Biochemist: The target is a ribosome-associated protein from Cyanobacteriota.

Target sequence: MKVPPEITYRGVDKTDAIEALVNEKIAKLERFCNYVSSCNVAIEKIHDRPKTGSPYRVRIDVTVPPSHEFVAENSSSEGKQYEPLNAAIRDAFEDAITQVRKLTERQQQSDKAKSH

Starting binder: SELLAALAAESEAALARFNRMMEEAKKTPKGRREIPDVKPVQLKLLGFLVNHDDKAFEKELKKLRKGDNPELMKAMLDAAEAMHKEDKEARAEQ

This is the structural model for those sequences.
């Protein structure tokens, strides 16, 4: 990506371990799926006492040319009792990968229609 | 380490070959028919790779290689495998 990925934190302490995890996942996404032009990650603590889902929100803003933008987030309905921040990060990136796949499938079908 | 550097170079070469073949495939009707089959598989393997699910990656790769694969799919599988080998070695070194 021409623009470095940004990681922002709200209510969560930035640690070398979390930075390394997020950057590693971003790097793998970029190397394997080179359609992504930008990827920005926001990590937020929303509750100290979760009643449903994770106390963390991980949002990933992804840009795919031409000028498509989408947002991926961790699922709020899954029980994550151990390492809830790491799990939230993993869930958000799984959502991002899924959305990239769906977007590329729609573009491929559109390209076929235009070529004929 | 020298091993990790060699694995990184192997993975870069495999990715470059796959990406070249993807660009060429977009130019022909046959290639355009093959791309929709490759993309879902690529993203599934990416998910395992990103989440460090080595067992799921290896199981899925083994299953896929038993099938009769077109050249574009084979190139994608080679790139994914090379990335996975590099990733496993990088984690083991840490």
């Amino acid at each position: 990506m021409k623009v470095p990925p940004e990681i922002t934190y709200r209510g969560v302490d930035k640690t070398d371990a979390i930075e390394a995890l997020v950057n590693e996942k971003i790097a793998k996404l970029e190397r394997f799926c080179n359609y992504v032009s930008s990827c920005n990650v926001a990590i937020e603590k929303i509750h100290d006492r979760p009643k449903t889902g994770s106390p963390y929100r991980v949002r990933i803003d992804v840009t795919v040319p031409p000028s498509h933008e989408f947002v991926a987030e961790n699922s709020s309905s899954e029980g994550k009792q151990y390492e809830p921040l790491n799990a939230a990060i993993r869930d958000a990136f799984e959502d991002a990968i899924t959305q990239v796949r769906k977007l590329t499938e729609r573009q491929q079908q559109s390209d076929k229609a235009k070529s004929h | 380490s020298e091993l990790l550097a060699a694995l990184a170079a192997e993975s870069e070469a495999a990715l470059a070959r796959f990406n070249r073949m993807m660009e060429e495939a977009k130019k022909t009707p046959k290639g355009r028919r093959e791309i929709p089959d490759v993309k879902p598989v690529q993203l599934k393997l990416l998910g395992f790779l990103v989440n460090h699910d080595d067992k799921a990656f290896e199981k899925e790769l083994k299953k896929l290689r038993k099938g009769d694969n077109p050249e574009l799919m084979k190139a994608m599988l080679d790139a994914a495998e090379a990335m996975h080998k590099e990733d496993k070695e990088a984690r083991a070194e840490q």

Structural biologist: All structures and binding outcomes here are computed from models, not measured.

Biochemist: What happens with binder Met83 to Gln, in helix 4?

Structural biologist: Predicted affinity decreases, so we keep the starting design. Met83 rests against the target's Arg31 and Phe32, and with Gln the model finds no reliable arrangement. A polar amide probably suits that aromatic ring less well than methionine does.

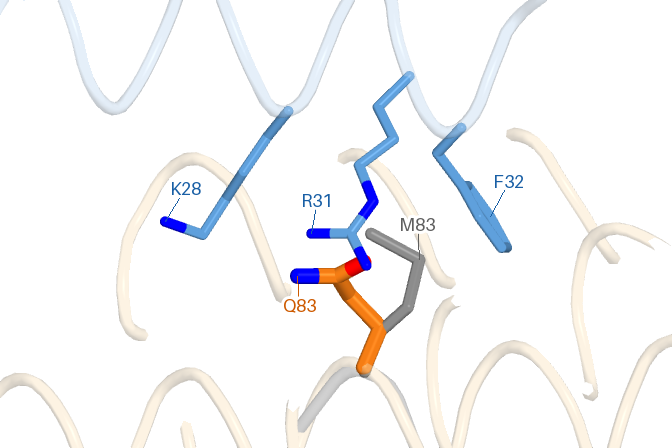
Met83 to Gln near target Lys28, Arg31 and Phe32, with the old side chain gray, the new one orange and target residues blue. Here and below, any dashes link polar atoms that lie close in one sampled model; the text follows the consensus of the predictions, so the two can differ.

Biochemist: And binder Arg32 to His, in helix 2?

Structural biologist: It is a far poorer predicted binder. Arg32 has no consistent target contact, yet the variant's placement becomes uncertain. The contacts don't explain this.

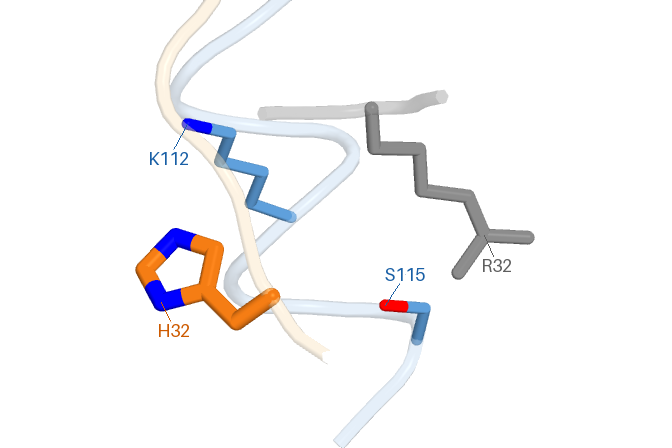
Arg32 to His, overlaid on the earlier pose, with target Lys112 and Ser115.

Biochemist: What about binder Ala80 to Gly, in helix 4?

Structural biologist: Predicted affinity increases greatly, and this becomes the working design. Ala80 presses on target Phe32, whereas Gly only grazes it. Elsewhere, binder Asn51 gains a backbone hydrogen bond to target Arg90, while binder Leu49 loses contact with target Lys28. Removing the methyl may give the ring room and let the binder settle differently.

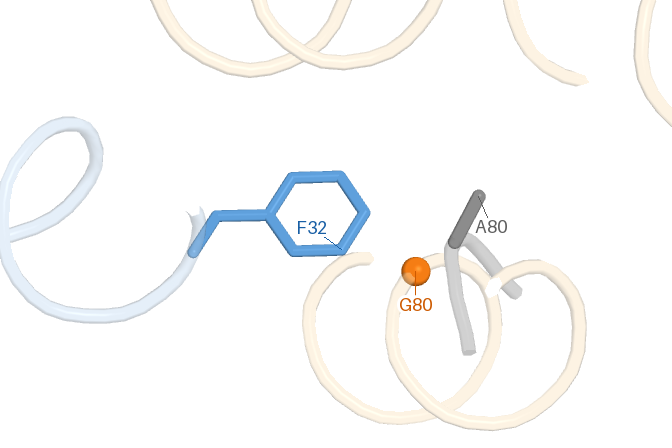
Ala80 to Gly beside target Phe32.

Biochemist: With Gly80 in place, how does binder Lys39 to Arg do, in helix 2?

Structural biologist: Predicted affinity is essentially unchanged, so Lys stays. Both long, positive side chains lie against target Tyr35 and Thr104. Binder Asn51 adds a hydrogen bond to target Glu94, without evident benefit.

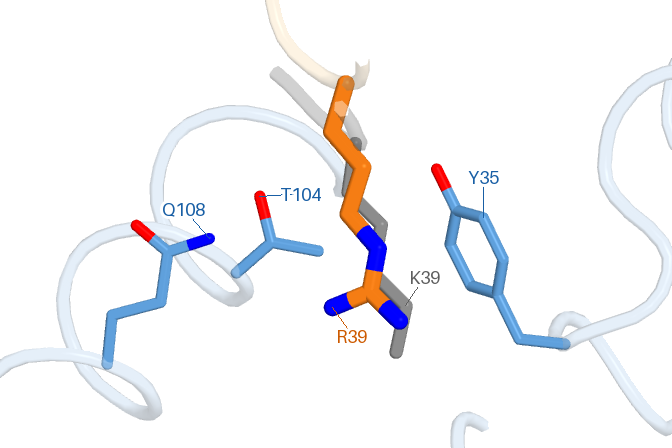
Lys39 to Arg with target Tyr35, Thr104 and Gln108.

Biochemist: Binder Leu15 to Tyr, in helix 1?

Structural biologist: The calculation strongly disfavors it. Leu touches both Arg31 and Phe32 of the target, while Tyr keeps only Phe32. Binder Gln42 also loses its hydrogen bond to target Tyr35, and binder Met76 leaves target Phe32. The larger ring seems to disturb the surrounding fit.

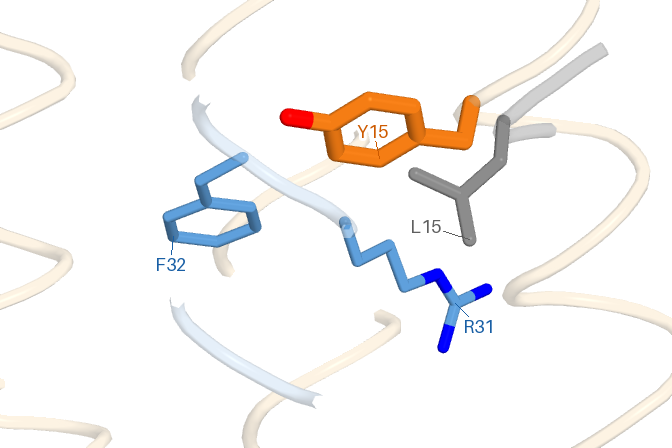
Leu15 to Tyr with target Arg31 and Phe32.

Biochemist: Take binder Asn51 to Ser with His52 to Asp, where helix 2 ends in a loop.

Structural biologist: The pair is much less likely to bind, by the model. Asn51 hydrogen-bonds to target Lys25 and contacts Arg90, but Ser merely brushes Lys25. Asp52 trades histidine's hydrogen bonds to target Glu24 and Lys28 for a salt bridge with Lys25. Binder Val50 also loses target Ile97. The new charge pair apparently cannot replace that network.

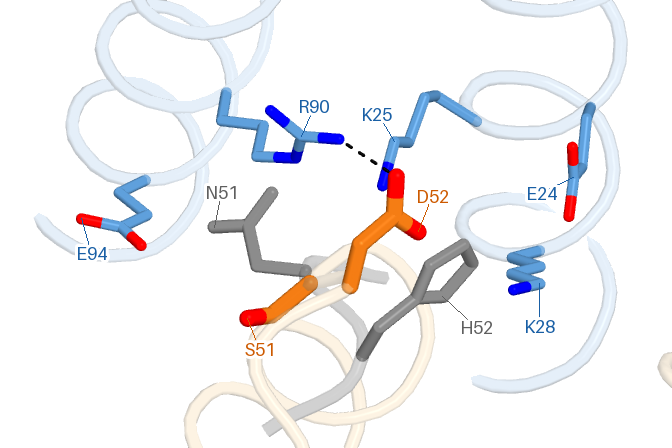
Asn51 to Ser and His52 to Asp with target Glu24, Lys25, Lys28, Arg90 and Glu94.

Biochemist: How about binder Leu45 to Phe and Leu46 to Tyr, in helix 2?

Structural biologist: Predicted affinity decreases sharply. Phe45 reaches target Phe32, which Leu45 hardly meets. Tyr46 keeps leucine's contacts with target Lys28, Leu29 and Ile97 and hydrogen-bonds to the Lys25 backbone, but loses Phe32. The binder shifts, and its Gln42, Val50 and Asn51 each lose an interaction. Together, the two rings may be too bulky.

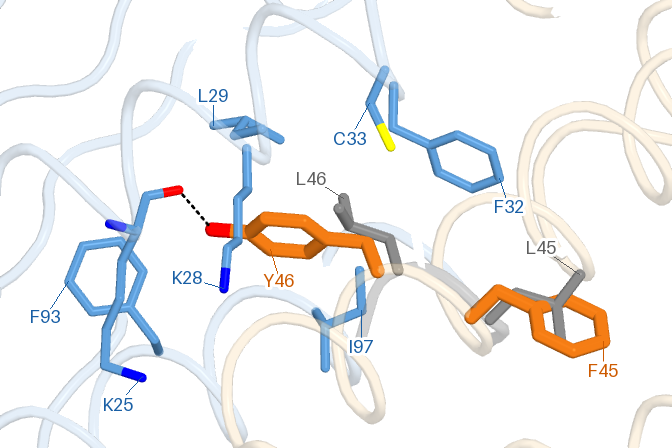
Leu45 to Phe and Leu46 to Tyr with target residues including Lys28, Leu29, Phe32 and Ile97.

Biochemist: Binder Val50 to Met, in helix 2, together with Gly80 back to Ala?

Structural biologist: That makes a much poorer predicted binder, with no dependable docking. Val50 sits against target Lys25, Lys28, Phe93 and Ile97, where a longer side chain might crowd. But Ala80 also undoes the earlier favorable mutation, so Met cannot be judged alone.

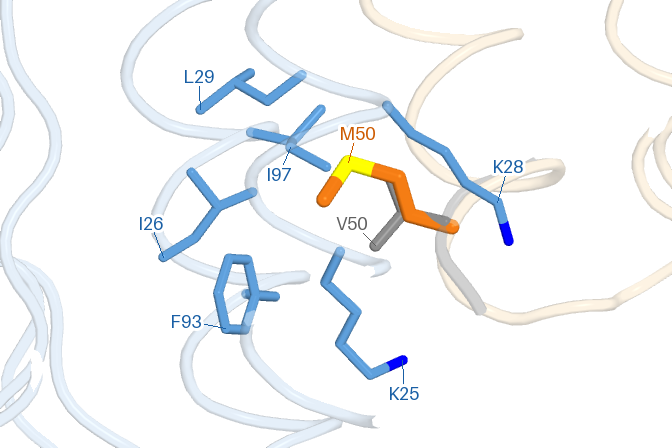
Val50 to Met, overlaid on the earlier pose, with target residues including Lys25, Lys28, Phe93 and Ile97.

Biochemist: What of binder Lys39 to Gln with Gln42 to Arg?

Structural biologist: The combination is heavily disfavored by the calculation, and its position is unresolved. Lys39 lies along target Tyr35 and Thr104. Gln42, a turn further along, touches target Phe32 and Cys33 and hydrogen-bonds to the Phe32 backbone and Tyr35. Arg may not reproduce the amide's geometry, though either mutation could be responsible.

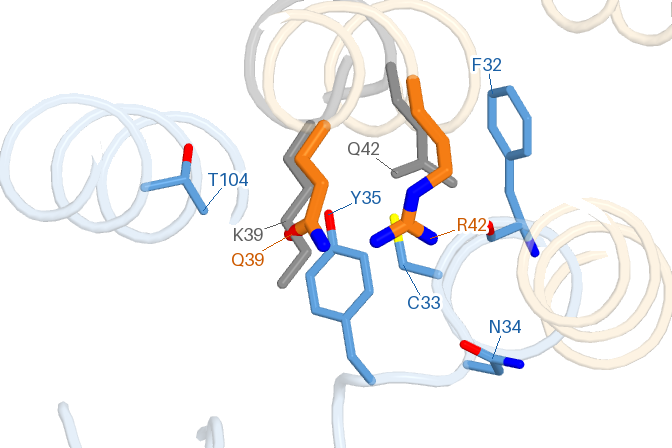
Lys39 to Gln and Gln42 to Arg, overlaid on the earlier pose, with target Phe32, Cys33, Asn34, Tyr35 and Thr104.

Biochemist: And binder Glu12 to Pro, in helix 1?

Structural biologist: Predicted affinity decreases steeply. Glu12 only skims target Arg31, yet the variant cannot be placed with confidence. Proline lacks the backbone NH a helix needs, so it may distort the stretch carrying binder Leu15.

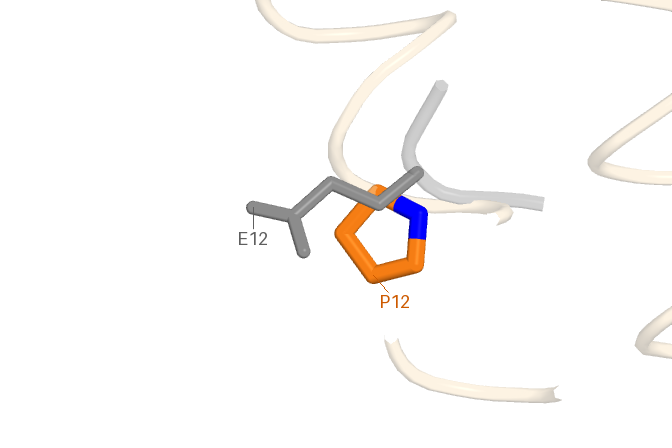
Glu12 to Pro, with no target residue close enough to be drawn.

Biochemist: Binder Leu46 to Ile, plus Met76 to Glu in helix 4?

Structural biologist: By the model, this design is far less likely to bind. Leu46 nestles among target Lys28, Leu29, Phe32 and Ile97, Met76 touches Phe32, and no clear complex emerges once both change. Ile branches closer to the backbone and Glu puts charge by a nonpolar ring; either could hurt.

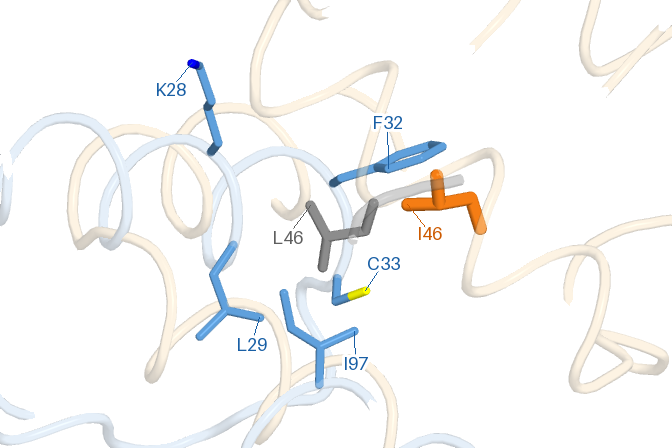
Leu46 to Ile, overlaid on the earlier pose, with target Lys28, Leu29, Phe32, Cys33 and Ile97.

Biochemist: What does binder Leu43 to Gln do, in helix 2?

Structural biologist: The calculation disfavors it by a wide margin. Leu43 covers target Cys33, Ile97, Val100 and Arg101, a largely hydrophobic patch, and the Gln variant has no trustworthy pose. Burying an amide there is probably costly.

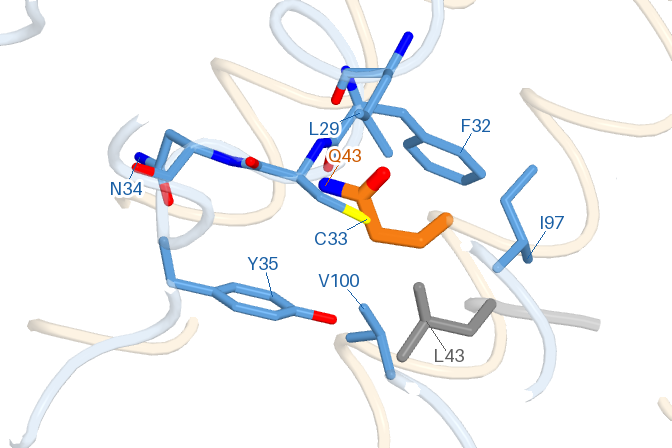
Leu43 to Gln, overlaid on the earlier pose, with target residues including Cys33, Ile97 and Val100.

Biochemist: Consider binder Leu15 to Val with Met83 to Ile.

Structural biologist: Predicted affinity decreases substantially. Both original residues meet target Arg31 and Phe32, and Met83 also reaches Lys28; the variant's docking is uncertain. The replacements are hydrophobic but shorter and beta-branched, so reach and shape may matter, though their effects can't be separated.

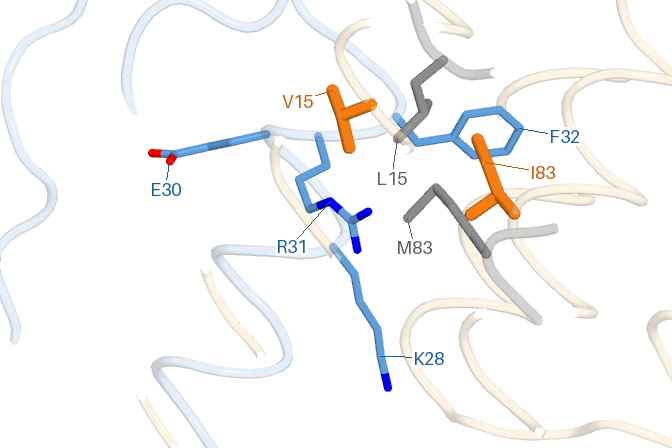
Leu15 to Val and Met83 to Ile, overlaid on the earlier pose, with target Lys28, Glu30, Arg31 and Phe32.

Biochemist: Binder Glu34 to Asp and Pro36 to Ala, in helix 2?

Structural biologist: This is a better predicted binder and becomes the working design. Neither Glu34 nor Asp34 holds a steady target contact, and Ala36 touches target Gln108 just as Pro does. The gains lie elsewhere: binder Asn19 meets target Asn34, binder Leu49 regains target Lys28, and binder Asn51 hydrogen-bonds to target Glu94. Replacing proline may relax the helix, but neither mutation is tested alone.

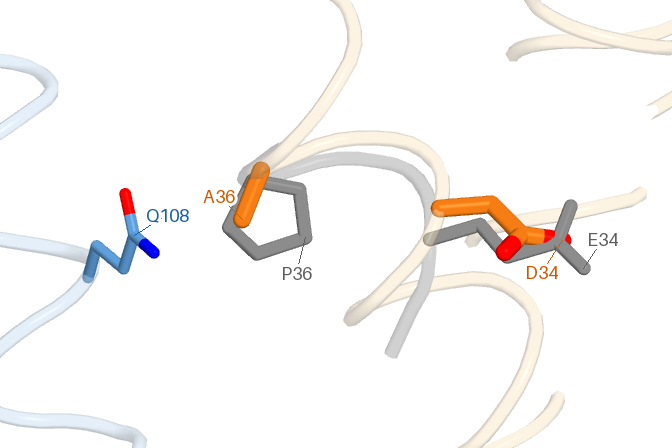
Glu34 to Asp and Pro36 to Ala with target Gln108.

Biochemist: On that background, what about binder Arg33 to Leu, also in helix 2?

Structural biologist: It is much less likely to bind, by the model, which no longer settles on a placement. Like its neighbor Arg32, Arg33 makes no lasting target contact, so the contacts leave this unexplained.

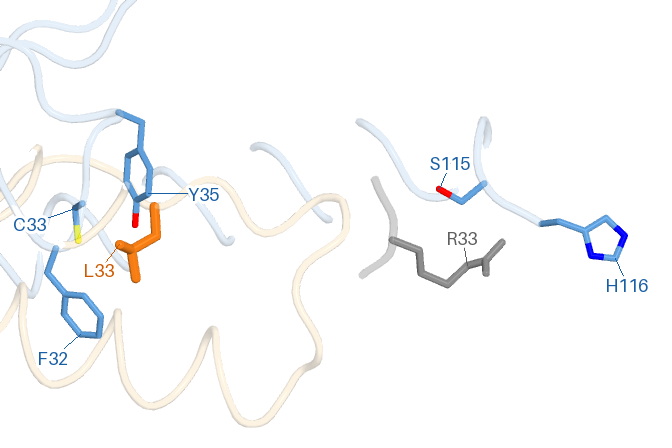
Arg33 to Leu, overlaid on the earlier pose, with target Phe32, Cys33, Tyr35, Ser115 and His116.

Biochemist: Binder Leu15 to Asp, with Asp87 to His in helix 4?

Structural biologist: A far poorer predicted binder results, with no convincing pose. Asp15 replaces a hydrophobic contact to target Arg31 and Phe32 with a charge, while His87 removes the carboxylate that pairs with target Lys28. Both are plausible liabilities.

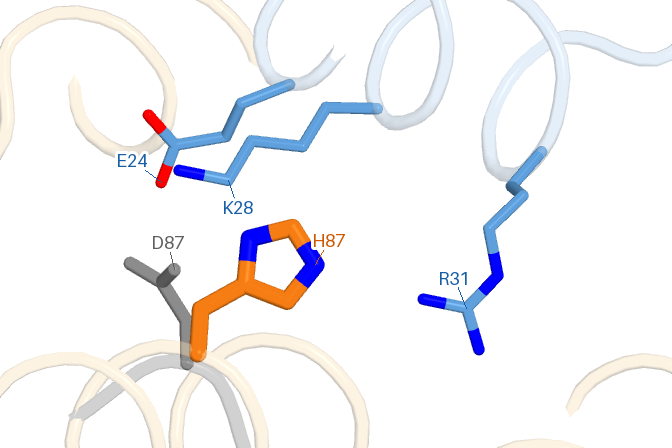
Asp87 to His, overlaid on the earlier pose, with target Glu24, Lys28 and Arg31.

Biochemist: And binder Asp87 to Leu by itself?

Structural biologist: Predicted affinity decreases markedly, and the complex becomes ill-defined. Asp87 sits near the like-charged target Glu24, but forms a salt bridge with target Lys28. That attraction appears to outweigh the repulsion, consistent with the His87 design too.

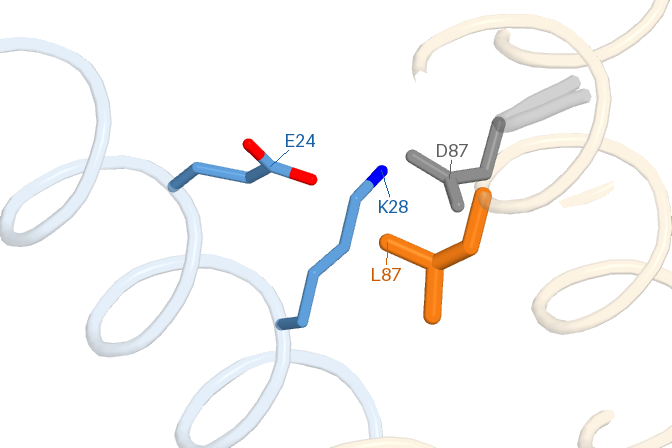
Asp87 to Leu with target Glu24 and Lys28.

Biochemist: Which design comes out best overall?

Structural biologist: The one carrying Ala80 to Gly, Glu34 to Asp and Pro36 to Ala. It is a far better predicted binder than the start, with a confidently modeled interface.

Its sequence: SELLAALAAESEAALARFNRMMEEAKKTPKGRRDIADVKPVQLKLLGFLVNHDDKAFEKELKKLRKGDNPELMKAMLDAGEAMHKEDKEARAEQ

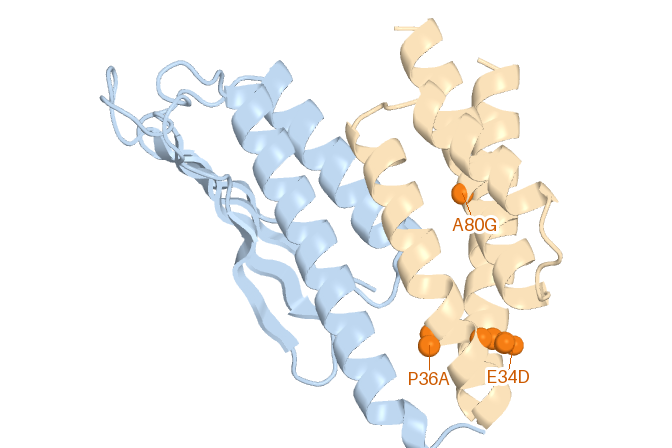
The final complex, with the target pale blue, the binder pale orange and side chains that differ from the start as orange spheres.

Biochemist: So what does this target want from a binder?

Structural biologist: The predictions favor a close-fitting hydrophobic surface. Binder Leu15, Leu46, Met76 and Met83 surround target Phe32, with Gly80 apparently leaving it room, while binder Leu43, Leu46 and Val50 cover target Ile97.

Around that core, they favor specific polar partners: binder Gln42 for the target's Phe32 backbone and Tyr35, binder Asn51 and His52 for target Glu24, Lys25, Lys28, Arg90 and Glu94, and binder Asp87 for target Lys28. Binder position 39 accepts Lys or Arg, and Asp34 with Ala36 is preferred as a pair.

The predictions argue against polar replacements or bulky rings in the core, proline at binder position 12, and losing the acid at 87. They also favor keeping binder Arg32 and Arg33, although neither steadily touches the target.